# Reshaping a minibinder for a blue copper domain protein

Our target was a blue (type 1) copper domain-containing protein from an unclassified Bradyrhizobium: MTANPGGAQATATPITRTFSRFTTVATAGDSAVLPNAGGSLQYTIKNAGSNSMNVFANPTASAPMSGILDSINGNSNTTPFALAAGKAVKFFCCAPGQWDTILSA

We began with this 79-residue minibinder: SDDMTEKEFKSVLKEMQKQLKKQLKKMGVKPTTGKKGKKKKRKAPAATTTKGKTPAALNVVLQNMDQDEDDFKEQKAAS

Modelled complex:
């Protein structure tokens, strides 16, 4: 997969598979975006590229009626998770709209 | 290809399980090991609490990782 040049959240490469491998990260901060957070969901991403990439929470609300925007590790919706080259991360949800992470090393 | 290799996946899975067990021990909670031979849907860590990353929730995440190998094989077979 290719992380999106420019590093924007709105145009980030969408994560659609449970296990994803990014081989092309042309510039540090090139972006991917998660689906909306869900308690039974997890997404595992390997950065097999040569640069750090940014993974964003989805910019839309997880639940239409709540209006709660997703977050990663308690940060704002627009704050990405930086995934270093050669590392893998698992995103998992322990609270409504909140992704948490575990790293491979 | 765009998919993790089996070797890469197993290494990643093993290391993530190790890190999660380490974190649970730091919190003073005994890690719950995966149940051999069970093929279950993932359990929602958030379904039992709204407090977020609790020891109970992390143990559910650790148990859910038993399904990762099956899910990886299913994803690989679909590609």
């Amino acid at each position: 997969m290719t992380a999106n040049p420019g590093g924007a959240q709105a145009t980030a490469t969408p994560i659609t598979r449970t296990f994803s491998r990014f081989t092309t990260v042309a510039t540090a901060g090139d972006s991917a975006v998660l689906p909306n957070a869900g308690g039974s969901l997890q997404y595992t991403i390997k950065n097999a590229g040569s640069n750090s990439m940014n993974v964003f929470a989805n910019p839309t609300a997880s639940a239409p009626m709540s209006g709660i925007l997703d977050s990663i590790n308690g940060n704002s919706n627009t704050t990405p998770f930086a995934l270093a080259a050669g590392k893998a991360v698992k995103f998992f949800c322990c609270a409504p709209g909140q992704w948490d992470t575990i790293l491979s090393a | 290809s765009d998919d993790m290799t089996e070797k890469e996946f197993k290494s990643v899975l093993k290391e993530m399980q190790k890190q999660l067990k380490k974190q649970l021990k730091k919190m003073g909670v005994k890690p719950t090991t995966g149940k051999k031979g069970k093929k279950k849907k993932r359990k929602a860590p958030a379904a039992t609490t709204t407090k977020g990353k609790t020891p109970a929730a992390l143990n559910v995440v650790l148990q859910n990782m038993d399904q990762d190998e099956d899910d990886f094989k299913e994803q690989k077979a679909a590609s």

The site lay mostly on the target's strands. The binder's first helix rested across target Ala88, Ile102 and Ser104, its second ran over Phe92, Lys90 and Phe19, and the long loop between them reached Cys94. Nothing here was made or measured in a laboratory; every structure and binding effect is a prediction.

## 1. Asp3Ile

Let's start near the binder's N-terminus, where Asp3 formed a salt bridge with target Arg17. The first candidate put isoleucine there.

Predicted binding was essentially unchanged. Ile3 still lay against Arg17, and binder Met4 picked up target Phe19, so nonpolar contact may have made up for the lost charge pair. We kept the starting design.

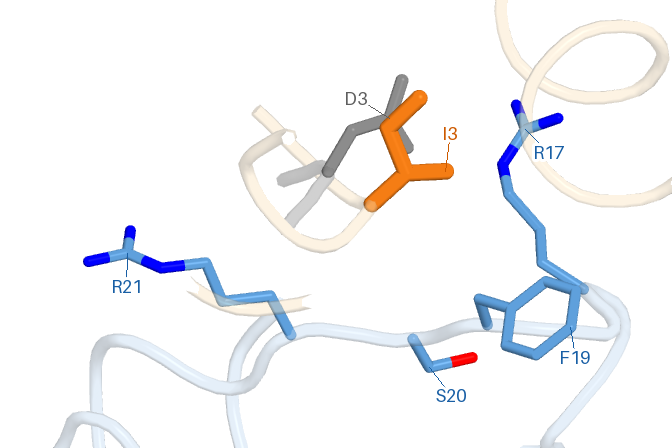
Asp3Ile near target Arg17, Phe19 and Arg21, with the old side chain gray, the new one orange and target residues blue. Throughout, dashed lines are the polar contacts of just the one model drawn; some don't hold up in repeat predictions, and the text doesn't count them.

## 2. Phe72Val

In the second helix, binder Phe72 leaned on target Phe19. This swap exchanged its ring for valine's short branch.

The change was expected to reduce affinity, and we dropped it. Val72 still reached Phe19, but probably covered it less well. Far away, binder Asp2 also lost its hold on target Met1 and Arg21.

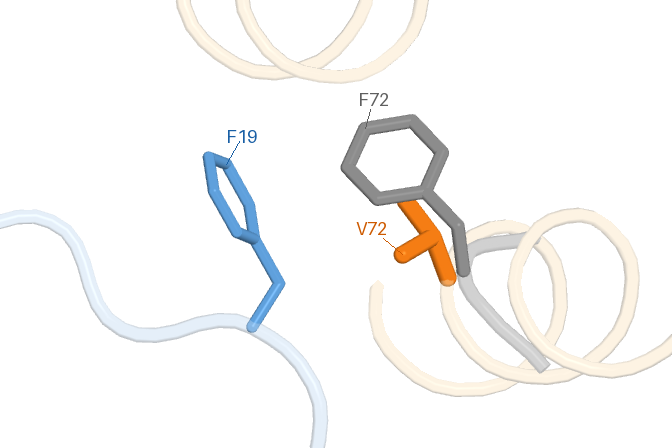
Phe72Val beside target Phe19.

## 3. Asp2Ile, Gly52Pro and Phe72His

Three swaps came together here. Binder Asp2 hydrogen-bonded to the backbones of target Met1 and Arg21, Gly52 grazed Cys94 and Ala95, and Phe72 met Phe19.

Predicted binding was far weaker, and the candidate could not be placed reliably on the target. Proline may have strained the loop, or histidine may have suited Phe19 poorly, but we could not separate the causes.

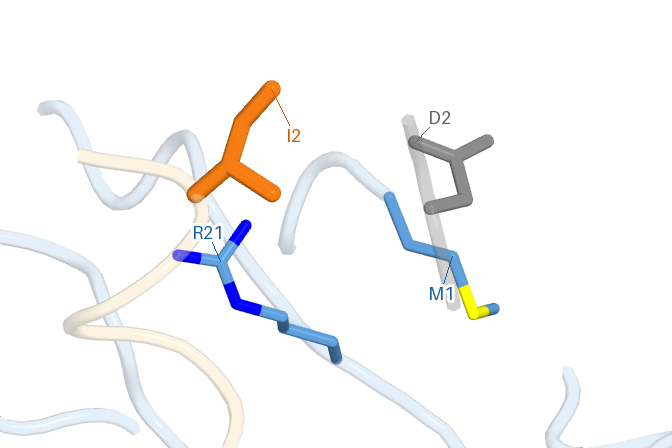
Asp2Ile near target Met1 and Arg21, with the variant overlaid on the earlier design's pose.

## 4. Met16Leu

Now to the first helix, where binder Met16 spread across target Thr44, Ala88, Val89, Lys90, Ile102 and Ser104. This candidate replaced it with leucine.

The swap was expected to enhance affinity, giving us a new best design so far. Leu16 kept Val89, Ile102 and Ser104 and added Leu103. Binder Gln19 also reached target Ser104, and binder Lys53 gained a hydrogen bond to the Thr101 backbone. Notice that leucine touched a narrower patch: its compact, less flexible side chain probably fitted these strands more snugly.

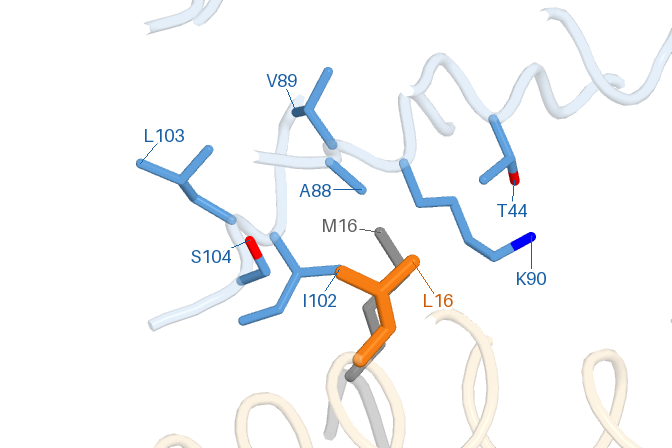
Met16Leu among target Val89, Ile102, Leu103 and Ser104.

## 5. Asp3Ile, Pro45Ile and Asp68Glu

With Leu16 in place, we turned to binder Asp3, paired with target Arg17; Pro45, against Cys93 and Cys94; and Asp68, which touched Phe19 and paired with Lys90.

Together, the swaps weakened predicted binding and were set aside. Ile3 lost the salt bridge, Glu68 kept both partners, and Ile45 touched Phe92 and Cys94 while making a backbone hydrogen bond with Gly39. Asp3Ile alone had been neutral earlier, so suspicion fell on the other two, perhaps on the loss of proline's stiffness.

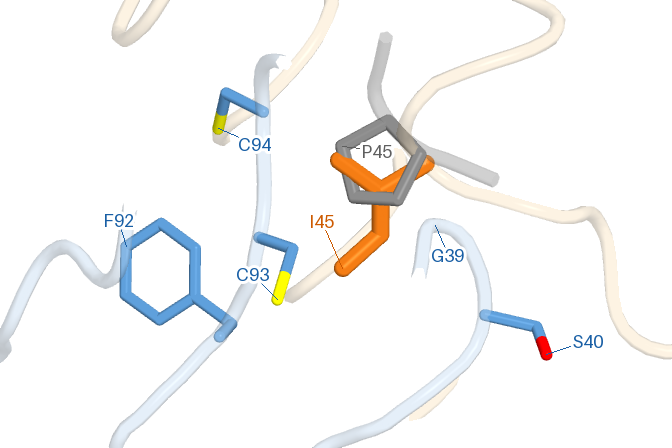
Pro45Ile near target Gly39, Phe92, Cys93 and Cys94.

## 6. Glu8Val, Met65Ala and Gln75Ile

Binder Glu8 paired with target Arg21 and touched Lys46. Met65 lay along Lys90, while Gln75 touched Arg17 and hydrogen-bonded to the backbone of Thr18 and Phe19.

This trio was expected to reduce affinity sharply, and no dependable bound arrangement emerged. Valine and isoleucine side chains cannot make those polar bonds, and alanine is short, so several supports probably went at once.

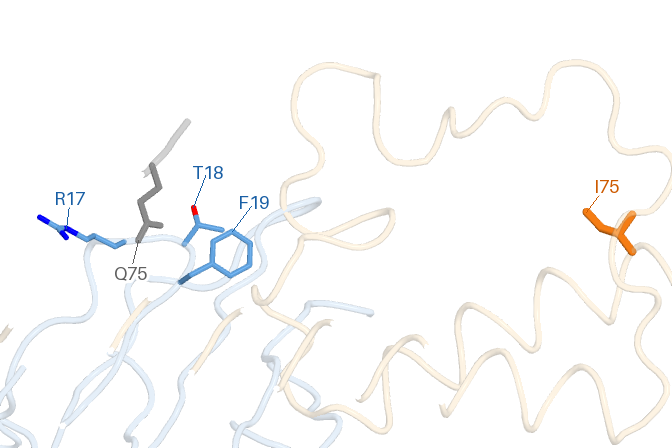
Gln75Ile by target Arg17, Thr18 and Phe19, with the variant superimposed on the earlier design's pose.

## 7. Leu20Glu

One helical turn beyond Leu16, binder Leu20 rested on target Ile102. Here it became glutamate.

Predicted binding came out weaker, so leucine stayed. Glu20 still touched Ile102, but binder Gln19 lost that contact, and Leu16 lost Val89. A carboxylate was probably a poor neighbor for this nonpolar side chain.

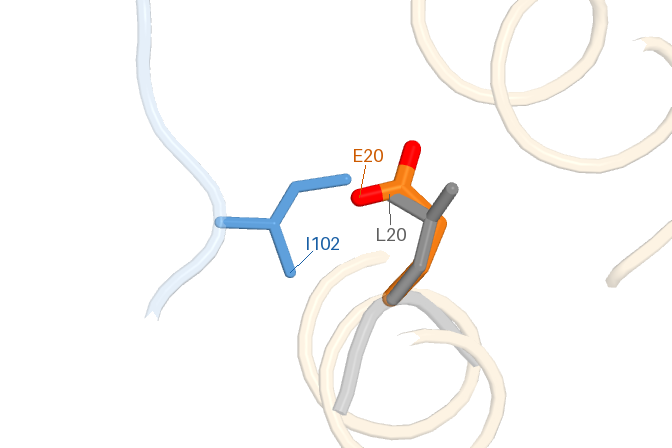
Leu20Glu next to target Ile102.

## 8. Leu20Ala

What about a small, uncharged residue at the same spot? This candidate trimmed Leu20, on target Ile102, to alanine.

That too was expected to reduce affinity. Ala20 only brushed Ile102, and the same neighboring contacts disappeared, although others formed. Taken together, the two swaps suggested that this position needed both reach and nonpolar character.

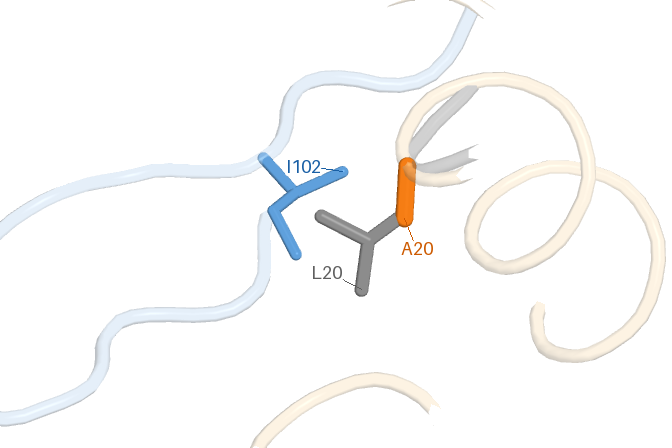
Leu20Ala next to target Ile102.

## 9. Asp2Tyr, Asp3Tyr and Leu16Pro

By now binder Asp2 only skimmed target Met1, Arg21 and Thr23. Asp3 still paired with Arg17, and Leu16 sat on Val89 and Ile102 through Ser104.

Predicted binding fell steeply, leaving no trustworthy placement. Proline lacks the backbone NH that a helix relies on, which made it the natural suspect, though the tyrosines could have contributed.

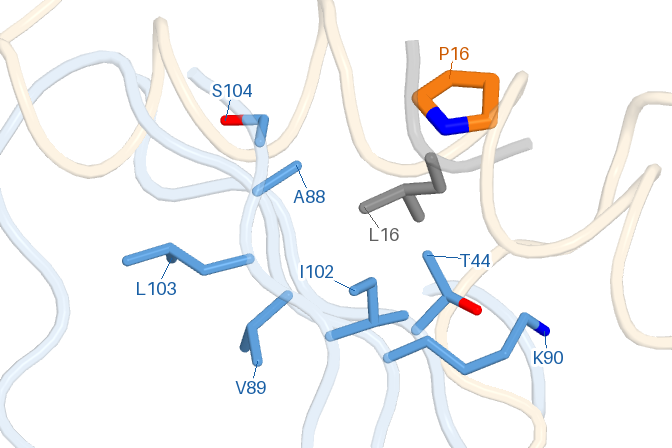
Leu16Pro near target Val89, Ile102, Leu103 and Ser104, with the variant set onto the earlier design's pose.

## 10. Glu15Gln, Leu58Phe and Gln75Asn

Binder Glu15 touched target Ser104 and hydrogen-bonded to the Ala105 backbone. Leu58 met Phe92, and Gln75 held the stretch from Arg17 to Phe19.

The result was much weaker predicted binding. Gln15 preserved its contacts and Phe58 added Cys94, but Asn75 lost the backbone hydrogen bonds, and binder Asp3 lost its salt bridge. Asparagine, one carbon shorter than glutamine, may have fallen short, although that swap was never tried alone.

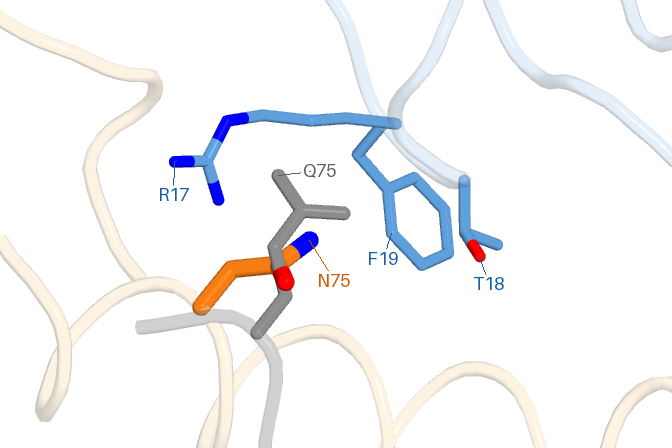
Gln75Asn facing target Arg17, Thr18 and Phe19.

## 11. Met4Trp

Back in the N-terminal loop, binder Met4 lay against target Arg21 and Lys46. This swap introduced tryptophan.

Expected affinity hardly moved, and we retained methionine. Trp4 added Phe19 and Ser20, while binder Glu8 lost contact with Lys46. The larger ring may have traded one interaction for another.

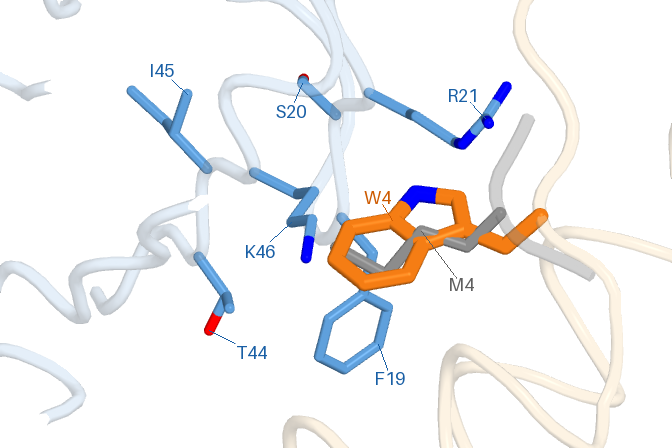
Met4Trp among target Phe19, Ser20, Arg21 and Lys46.

## 12. Thr32Lys, Thr48Ala and Asp66Val

Binder Thr32 and Thr48 sat in the long loop, and Asp66 in the second helix. None touched the target consistently.

Predicted binding was stronger, and all three swaps were carried into the new best design so far. Their replacements made no lasting target contacts either, so the interface did not explain the gain. An effect on the binder's own shape or charge was possible, but no single swap could take the credit.

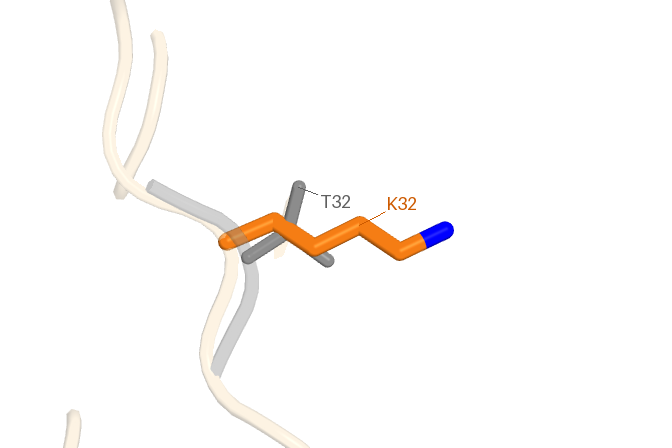
Thr32Lys, with no target residue near enough to be drawn.

## 13. Arg42Glu

In the long loop, binder Arg42 touched target Gln42 and sat close to Lys90, another positive charge. Glutamate reversed the binder's charge there.

This was expected to reduce affinity greatly. Glu42 found no regular partner, not even Lys90, and binder Ala44 and Pro45 lost target Gly39 and Cys93, respectively. Arginine's long side chain probably helped seat the loop, outweighing any repulsion.

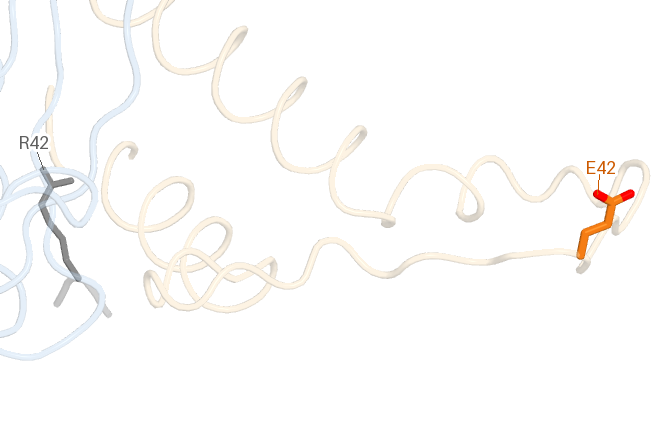
Arg42Glu, with the old binder overlaid on the new pose and no target residue close enough to show.

## 14. Phe9Leu, Lys43Arg and Ser79Pro

Binder Phe9 contacted target Phe19, Lys43 grazed Ser40, and the terminal Ser79 hydrogen-bonded to Arg17.

The candidate's predicted binding was weaker, and we left it behind. Leu9 still met Phe19, but Arg43 and Pro79 had no persistent partners, and binder Met4 and Glu8 lost target Lys46. Losing the aromatic ring or the hydrogen bond could each have mattered.

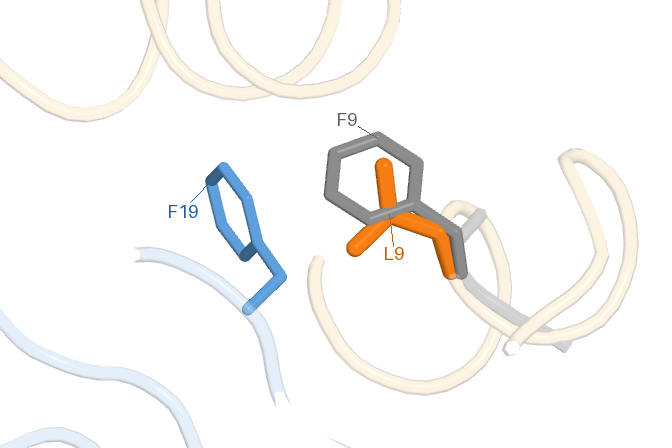
Phe9Leu against target Phe19.

## 15. Lys53Arg, Asp68Tyr and Phe72His

Binder Lys53 touched target Cys94 and Asp100 and bonded to the Thr101 backbone. Asp68 and Phe72 both met Phe19, with Asp68 also pairing with Lys90.

Predicted binding became far weaker. The binder shifted on the target: Arg53 kept only the Thr101 bond, while Tyr68 and His72 no longer engaged. The second helix had probably lost its footing around Phe19 and Lys90, though the blame could not be divided.

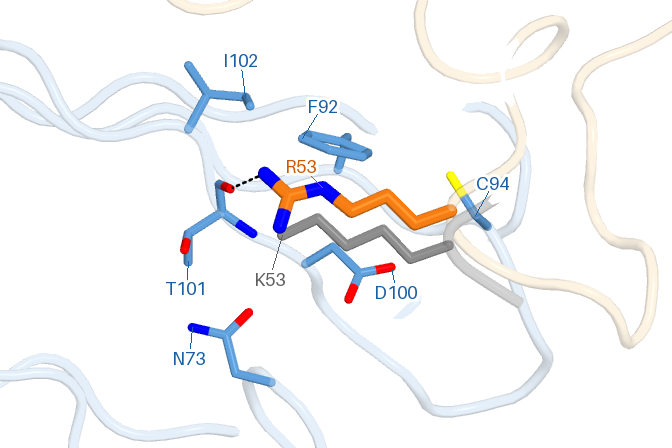
Lys53Arg near target Cys94, Asp100 and Thr101.

## 16. Lys53Arg, Val61Phe and Asp71Tyr

This candidate again changed binder Lys53, beside target Cys94, Asp100 and Thr101. It also enlarged Val61, on Phe92, and Asp71, on Phe19.

A large drop in affinity was expected, and the binder's position was left uncertain. The new rings may have crowded the second helix. Arg53 also appeared in the previous candidate, but was never examined by itself.

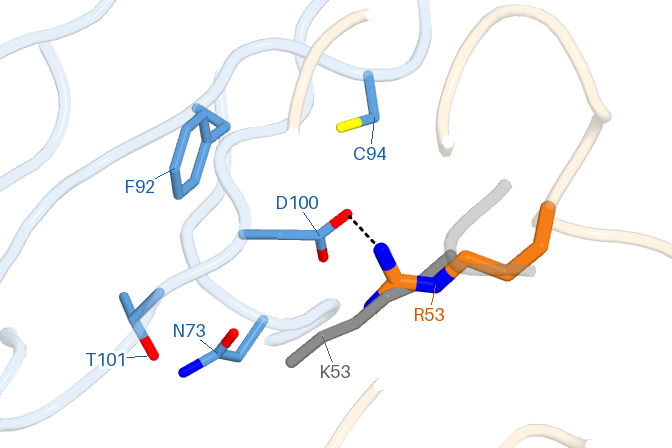
Lys53Arg with target Phe92, Cys94, Asp100 and Thr101.

## What the predictions favored

The best design overall was candidate 12, which combined Met16Leu with Thr32Lys, Thr48Ala and Asp66Val. Its predicted binding was far stronger than the starting design's, and its interface was modelled with confidence.

Here is its sequence: SDDMTEKEFKSVLKELQKQLKKQLKKMGVKPKTGKKGKKKKRKAPAAATTKGKTPAALNVVLQNMVQDEDDFKEQKAAS

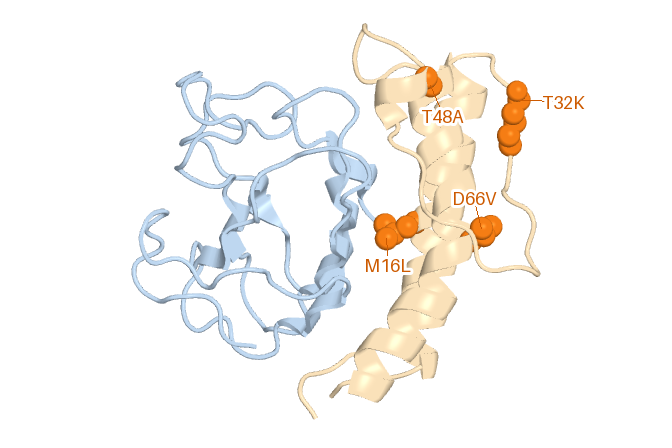
The final complex, with the target pale blue, the binder pale orange and side chains changed from the start shown as orange spheres.

So what did this target want? The single swaps gave the clearest answers. The predictions favored leucine at binder positions 16 and 20, over the patch around target Ile102; phenylalanine over valine at 72, against target Phe19; and arginine over glutamate at 42, despite nearby Lys90. Positions 3 and 4 tolerated quite different side chains.

The combined swaps gave softer guidance. They supported keeping binder Gln75 for its reach to the target backbone, acidic residues at 8 and 68 for target Arg21 and Lys90, aliphatic residues at 58 and 61 against Phe92, and Phe9, Pro45 and Lys53 as they were.

The predictions argued against shrinking or charging position 20, reversing the charge at 42 and, more tentatively, putting proline in the first helix or extra rings along the second. Throughout, they favored a close fit over simply touching more of the target.